Scientist: A tyrosine on one of the target's strands lies beneath two helices of this minibinder. The target is a VRR-NUC domain-containing protein from Micrococcaceae.

Target sequence: MNSGRQFVSASDARQSQAAQWTEAQFQSLVIDLARRLGWRCYHTHDSRRSVPGFPDLVLVHADHGLMFRELKRANGGRVTPQQHEWLDALTNAGQNAAIWKPQHYLDGTILKELTGKKA

Starting binder: QEERERRNAEATGFIWQLLAIFAGKISNPVKVALKAFRVVEKIERGELSDSFYERIQKLYEASLENGDEEIRDEFIELLEEAA

Predicted starting complex, target first:
Amino acid sequence: MNSGRQFVSASDARQSQAAQWTEAQFQSLVIDLARRLGWRCYHTHDSRRSVPGFPDLVLVHADHGLMFRELKRANGGRVTPQQHEWLDALTNAGQNAAIWKPQHYLDGTILKELTGKKA
Amino acid sequence: QEERERRNAEATGFIWQLLAIFAGKISNPVKVALKAFRVVEKIERGELSDSFYERIQKLYEASLENGDEEIRDEFIELLEEAA
Repeated sequence: MNSGRQFVSASDARQSQAAQWTEAQFQSLVIDLARRLGWRCYHTHDSRRSVPGFPDLVLVHADHGLMFRELKRANGGRVTPQQHEWLDALTNAGQNAAIWKPQHYLDGTILKELTGKKA
Repeated sequence: QEERERRNAEATGFIWQLLAIFAGKISNPVKVALKAFRVVEKIERGELSDSFYERIQKLYEASLENGDEEIRDEFIELLEEAA
């Protein structure tokens, strides 16, 4: 009990910082981490607007597989119906498709998924 | 320069969308995805012919109408040729 009280303010500060990240800042952090872990990454914002809702990231690692990820800000980052349709279609096709948010970066979920561990 | 960048971005987008459409119908999607990354690198370096850009666009357009196995196989073959 007593030792946990001194760590609460630092955790709150990190959550407040991550809540302020722009989507671009979050994307950069994720891409940097994935590349350090040996993944090839492509950010799809350069794909033009011909396919609304397509996931933001395509990631591949020879040993860990292929992933599609939609990246959303901590607050106000709602997933559009088109984004849900793409994520559902990919999942129904047996692909690893999901949403990542800044809290997933902070709590180690993204790291676990990139290293082949369960979130 | 600006037109070349636009054409490259479009072709790259077609590659990823075709991969996503066909990923569940490809026996080794990781291997195909790795080839796609190599092709995207070649696009960025300007190493692909005008024929490649025409073929990938036609495959993408065909996939919007019908995502059949013939289009999938031609997509994989095009990546193999270009990689």

Colleague: That tyrosine is Y42, beside a hydrophobic patch that includes F54, V58 and V60, and near a polar loop spanning T44 to V51. All structures and binding effects here are computed, not measured. Each mutant is compared with the reference, the best design so far.

Scientist: Tell me whether G13D improves affinity.

Colleague: Yes, predicted affinity improves. The glycine, in binder helix 1, only grazes target S47. Aspartate hydrogen-bonds to Y42, plausibly giving its hydroxyl a good acceptor, although binder V40 loses touch with that tyrosine. This becomes the reference.

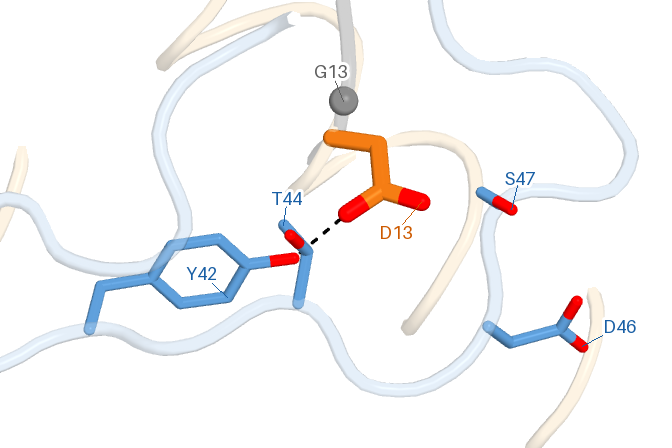
G13D near target Y42, T44, D46 and S47, with the old side chain gray, the new one orange and target residues blue. Only one of the repeated predictions is pictured each time, with dashes for its possible hydrogen bonds; the description keeps to bonds found in a majority of the models.

Scientist: Is binding better after A20G, or not?

Colleague: Not. It's predicted to be far worse, with no reliable placement on the target. A20, in helix 1, nestles against target F54, F68 and W86. Glycine removes the methyl group from that aromatic cluster and may also loosen the helix.

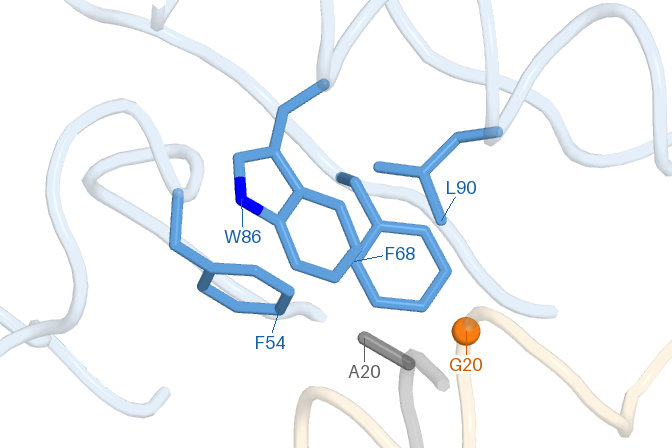
A20G near target F54, F68, W86 and L90.

Scientist: What happens to binding with T12P+D13H?

Colleague: It probably improves, and both substitutions carry forward. Proline rests on target Y42, as threonine does. Histidine gives up the Y42 hydrogen bond but lies against R49 and S50 and bonds to their backbone. Binder V40 regains Y42, while Q17 loses a hydrogen bond to target V51. Neither substitution can take the credit alone.

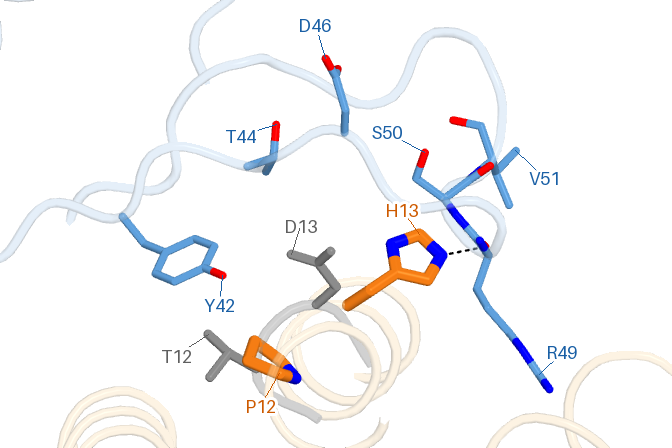
T12P+D13H near target Y42, R49, S50 and V51.

Scientist: Is binding impaired by P12L+P29I+L34I?

Colleague: Yes, severely in the prediction, which finds no convincing complex. In the reference, P12 meets target Y42, while in helix 2 P29 skims L66 and L34 covers V60 and A62. Replacing prolines and moving a side-chain branch could disturb the fit, but the causes can't be separated.

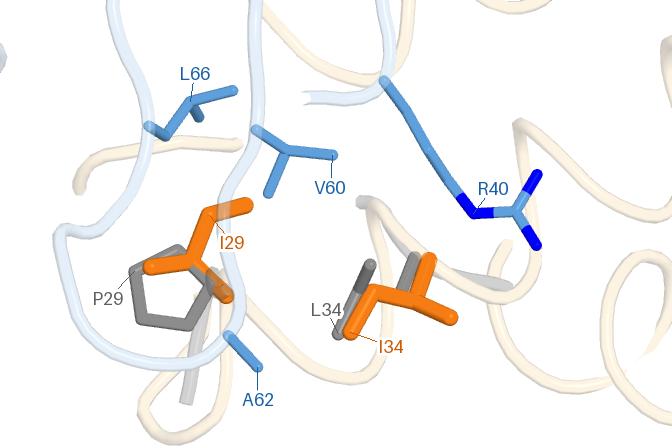
L34I and P29I near target R40, V60, A62 and L66.

Scientist: Does H13L+Q17E+A23I improve affinity?

Colleague: No, predicted affinity drops sharply, and the binding mode is uncertain. All three lie in helix 1. Leucine can't make histidine's side-chain hydrogen bonds to the loop, glutamate brings charge against target V51, F54 and W86, and isoleucine adds bulk beside Q95. Any of these might be responsible.

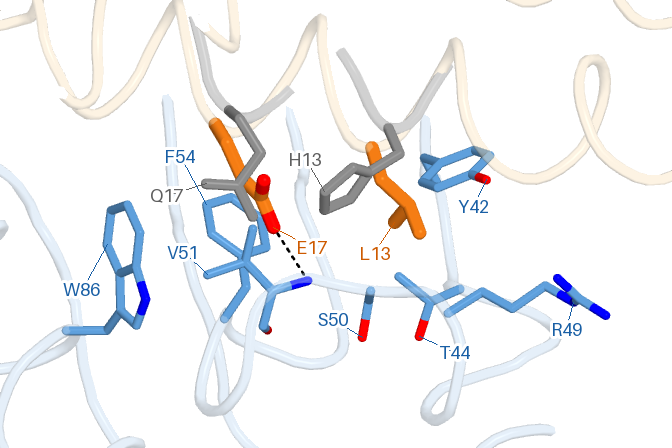
H13L and Q17E near target R49, S50, V51, F54 and W86.

Scientist: Is binding better after W16M, or not?

Colleague: Better, yes, as modelled, so methionine joins the reference. The tryptophan in helix 1 touches target Y42, F54 and V58. Methionine keeps Y42 and V58, and binder V40 slips off Y42. Lost contacts don't explain a gain, though a flexible chain may fit more comfortably than a rigid ring.

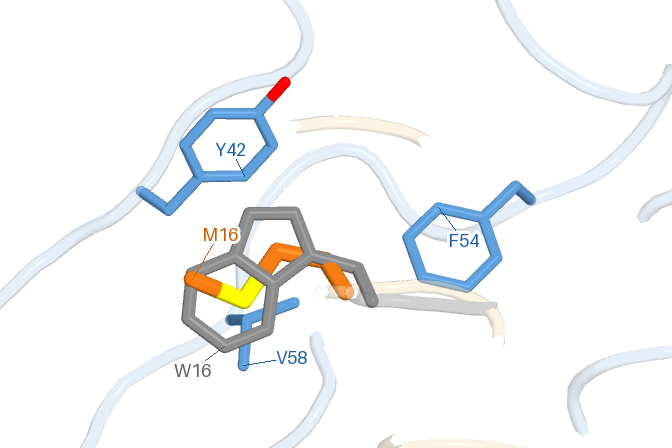
W16M near target Y42, F54 and V58.

Scientist: What happens when the binder carries S27K?

Colleague: Binding probably stays level. This position is in the loop between binder helices 1 and 2, where neither residue makes lasting contact with the target. Binder H13 picks up target F54, to no evident benefit, and the reference keeps serine.

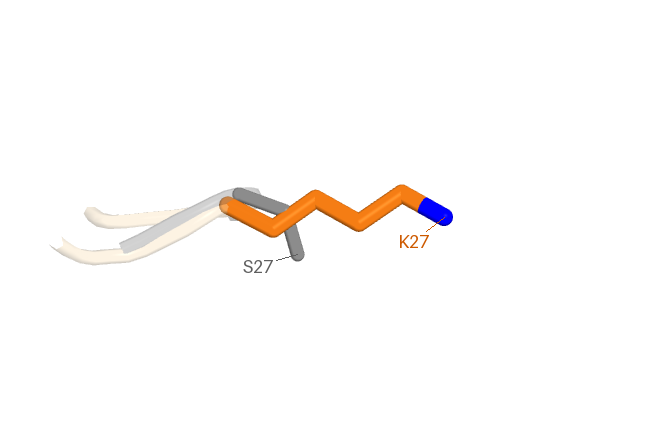
S27K, with no target residue close enough to draw.

Scientist: Is binding impaired by L19Y+F37E?

Colleague: Yes, it's predicted to be badly impaired, with no dependable docking. L19, in helix 1, just reaches target V58 and L66. F37, in helix 2, spreads across R40, C41, Y42, V58 and V60. Glutamate puts charge on a largely hydrophobic surface and tyrosine may crowd it, but this mutant can't apportion the loss.

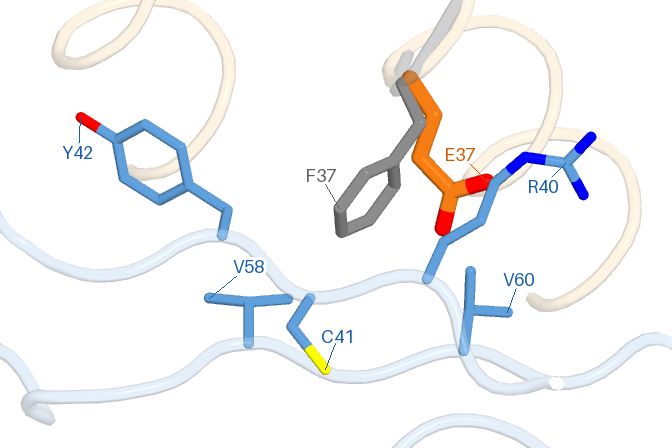
F37E laid onto the earlier design's pose, near target R40, C41, Y42, V58 and V60.

Scientist: Tell me whether M16V improves affinity.

Colleague: No, computed affinity drops. Valine touches target Y42 and F54 but loses V58. It may be too short, and its branching suits helices poorly. Since tryptophan reaches V58 yet also trails methionine, I infer that both reach and flexibility count.

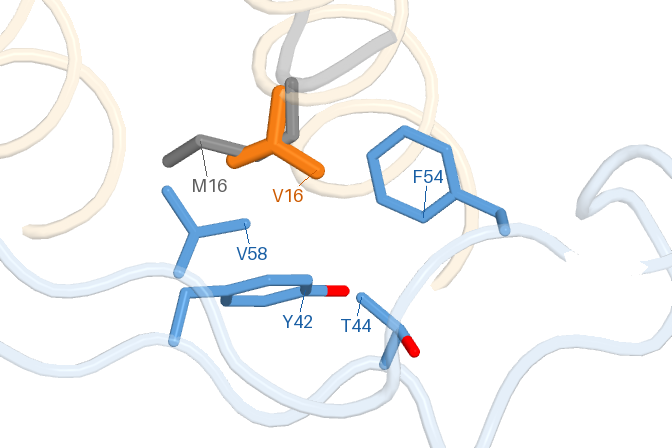
M16V near target Y42, F54 and V58.

Scientist: Is binding better after A20L+F37W, or not?

Colleague: Not. It's expected to be much worse, and no trustworthy arrangement emerges. Both substitutions enlarge residues already in close contact, A20 with target F54 and F68, and F37 with the strands around Y42. Crowding is a plausible cause.

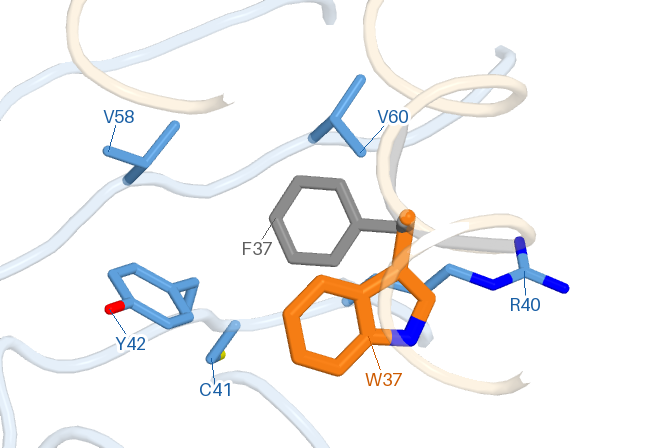
F37W laid onto the earlier design's pose, near target R40, C41, Y42, V58 and V60.

Scientist: What happens with F37W alone?

Colleague: Binding probably deteriorates, though less than with the pair. Tryptophan meets the same target residues as phenylalanine, so the contacts don't explain it; the larger ring may sit less well. The comparison suggests A20L adds harm of its own. With glycine also failing, position 20 seems sized for alanine.

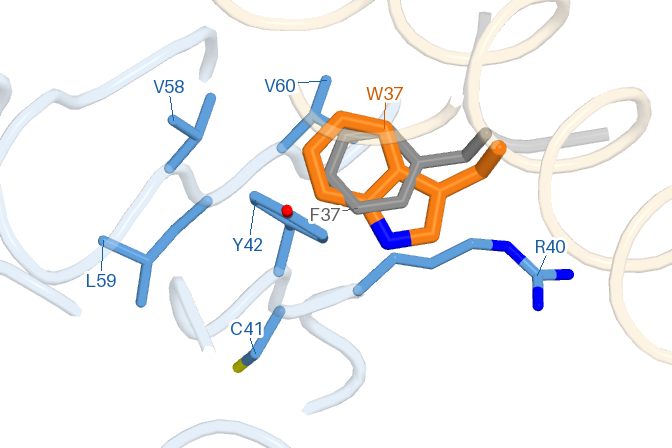
F37W near target R40, C41, Y42, V58 and V60.

Scientist: Is binding impaired by F37E alone?

Colleague: Yes, predicted binding is impaired. Glutamate forms a salt bridge with target R40 but abandons C41, Y42, V58 and V60. The charge pair apparently can't replace that hydrophobic coverage. The loss is milder than with L19Y+F37E, so L19Y likely contributes there.

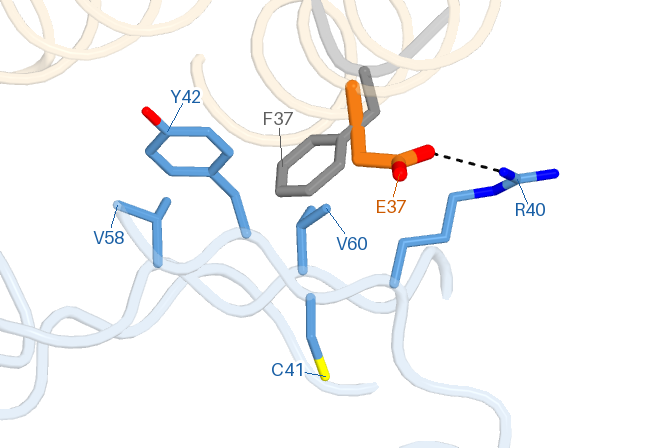
F37E near target R40, C41, Y42, V58 and V60.

Scientist: Does H13D+I21K+Q57E improve affinity?

Colleague: Yes, modelled affinity improves, and all three enter the reference. Where histidine leans on target R49 and S50, aspartate hydrogen-bonds to Y42, S47 and the backbone from H45 to S47. E57, in helix 3, forms a salt bridge to R49 that glutamine lacks. Binder E10 and F14 also settle against the loop, while K21 loses isoleucine's faint touch on target W86.

Aspartate returns among different neighbours, now including P12 and M16, so its value may depend on context. Its share of the gain isn't isolated.

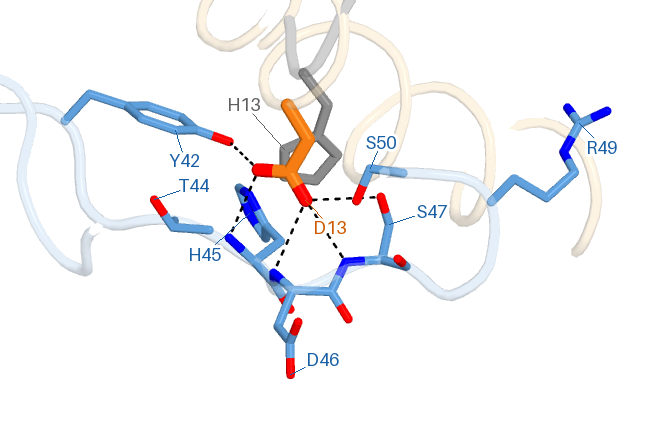
H13D near target Y42, H45, D46, S47, R49 and S50.

Scientist: Is binding better after P29M+Y60R, or not?

Colleague: Not. It's predicted to be worse. Methionine makes fuller contact with target L66 than proline does. But Y60, in helix 3, rests on S50 and hydrogen-bonds to the V51 backbone, and arginine does neither. Binder E10 and D13 also shed loop contacts. A weaker hold on that loop may outweigh the added packing.

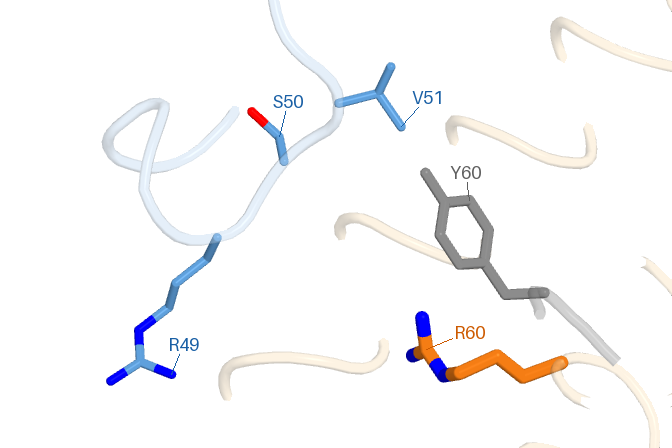
Y60R near target R49, S50 and V51.

Scientist: What happens to binding with A33L+E41K?

Colleague: It probably deteriorates. Both are in helix 2. Leucine adds target V58 to alanine's contacts with V60 and L66, but binder F37 loses V58, as if displaced. Lysine removes the salt bridge to R40 and puts like charges near each other. Either substitution could be costly.

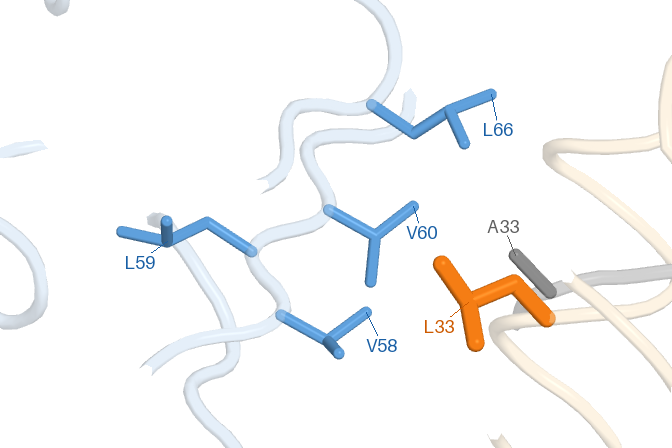
A33L near target V58, V60 and L66.

Scientist: Is binding impaired by A9T?

Colleague: No, it's predicted to be preserved. Alanine, early in helix 1, lightly brushes target Y42, H45 and S47, whereas threonine sits against H45. That contact brings no clear advantage, so the reference keeps alanine.

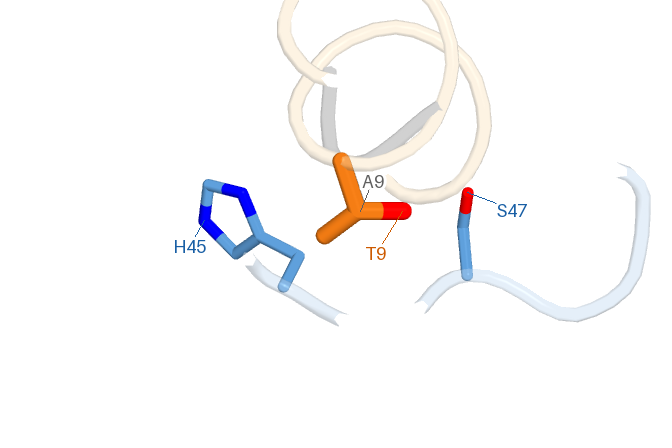
A9T near target H45 and S47.

Scientist: Tell me whether M16D+Q17T improves affinity.

Colleague: No, predicted affinity plunges, with no credible bound structure. In this reference, M16 contacts target Y42, F54 and V58, an unwelcoming setting for aspartate's charge. Q17 hydrogen-bonds to the V51 backbone and touches F54 and W86, which threonine may be too short to do. Their separate effects are unknown.

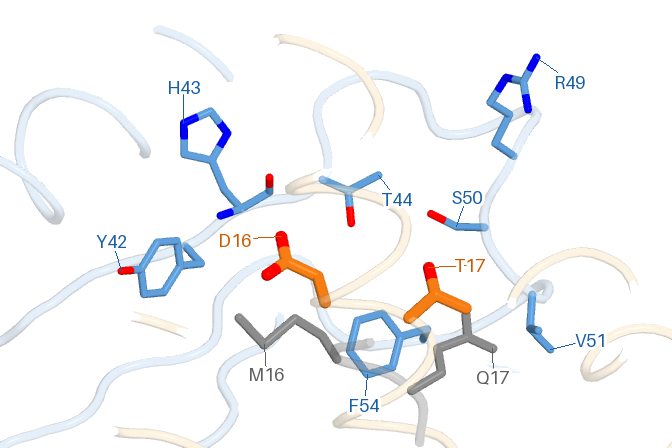
M16D+Q17T near target Y42, S50, V51 and F54.

Scientist: Which design comes out best overall?

Colleague: The one carrying T12P+G13D+W16M+I21K+Q57E relative to the start. It is predicted to bind far better, with a confidently modelled interface.

Its sequence: QEERERRNAEAPDFIMQLLAKFAGKISNPVKVALKAFRVVEKIERGELSDSFYERIEKLYEASLENGDEEIRDEFIELLEEAA

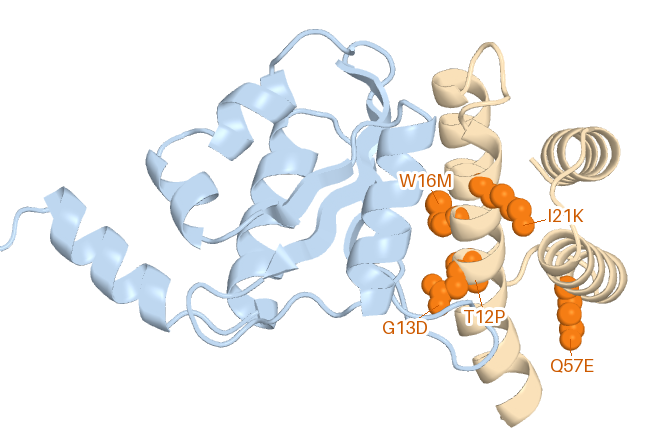
The final complex, with the target pale blue, the binder pale orange and side chains that differ from the start as orange spheres.

Scientist: What does this target want from a binder?

Colleague: The predictions favor closely fitted hydrophobic side chains over its strands and aromatic residues: phenylalanine at binder position 37, flexible methionine at 16 and small alanine at 20. P12, V30, A33, L34 and V40 complete that surface.

Around it, they favor polar partners. Binder D13 bonds to target Y42 and the adjoining loop, Q17 and Y60 to the V51 backbone, and acidic residues pair with the arginines, E10 and E57 with R49 and E41 with R40. Support for most of these comes from contacts and combined substitutions, so it is less direct.

The predictions argue against charge or extra bulk at 37, valine or tryptophan at 16, and shrinking or probably enlarging 20. They also discourage giving up the polar contacts of Q17, E41 or Y60 for packing or charge changes elsewhere.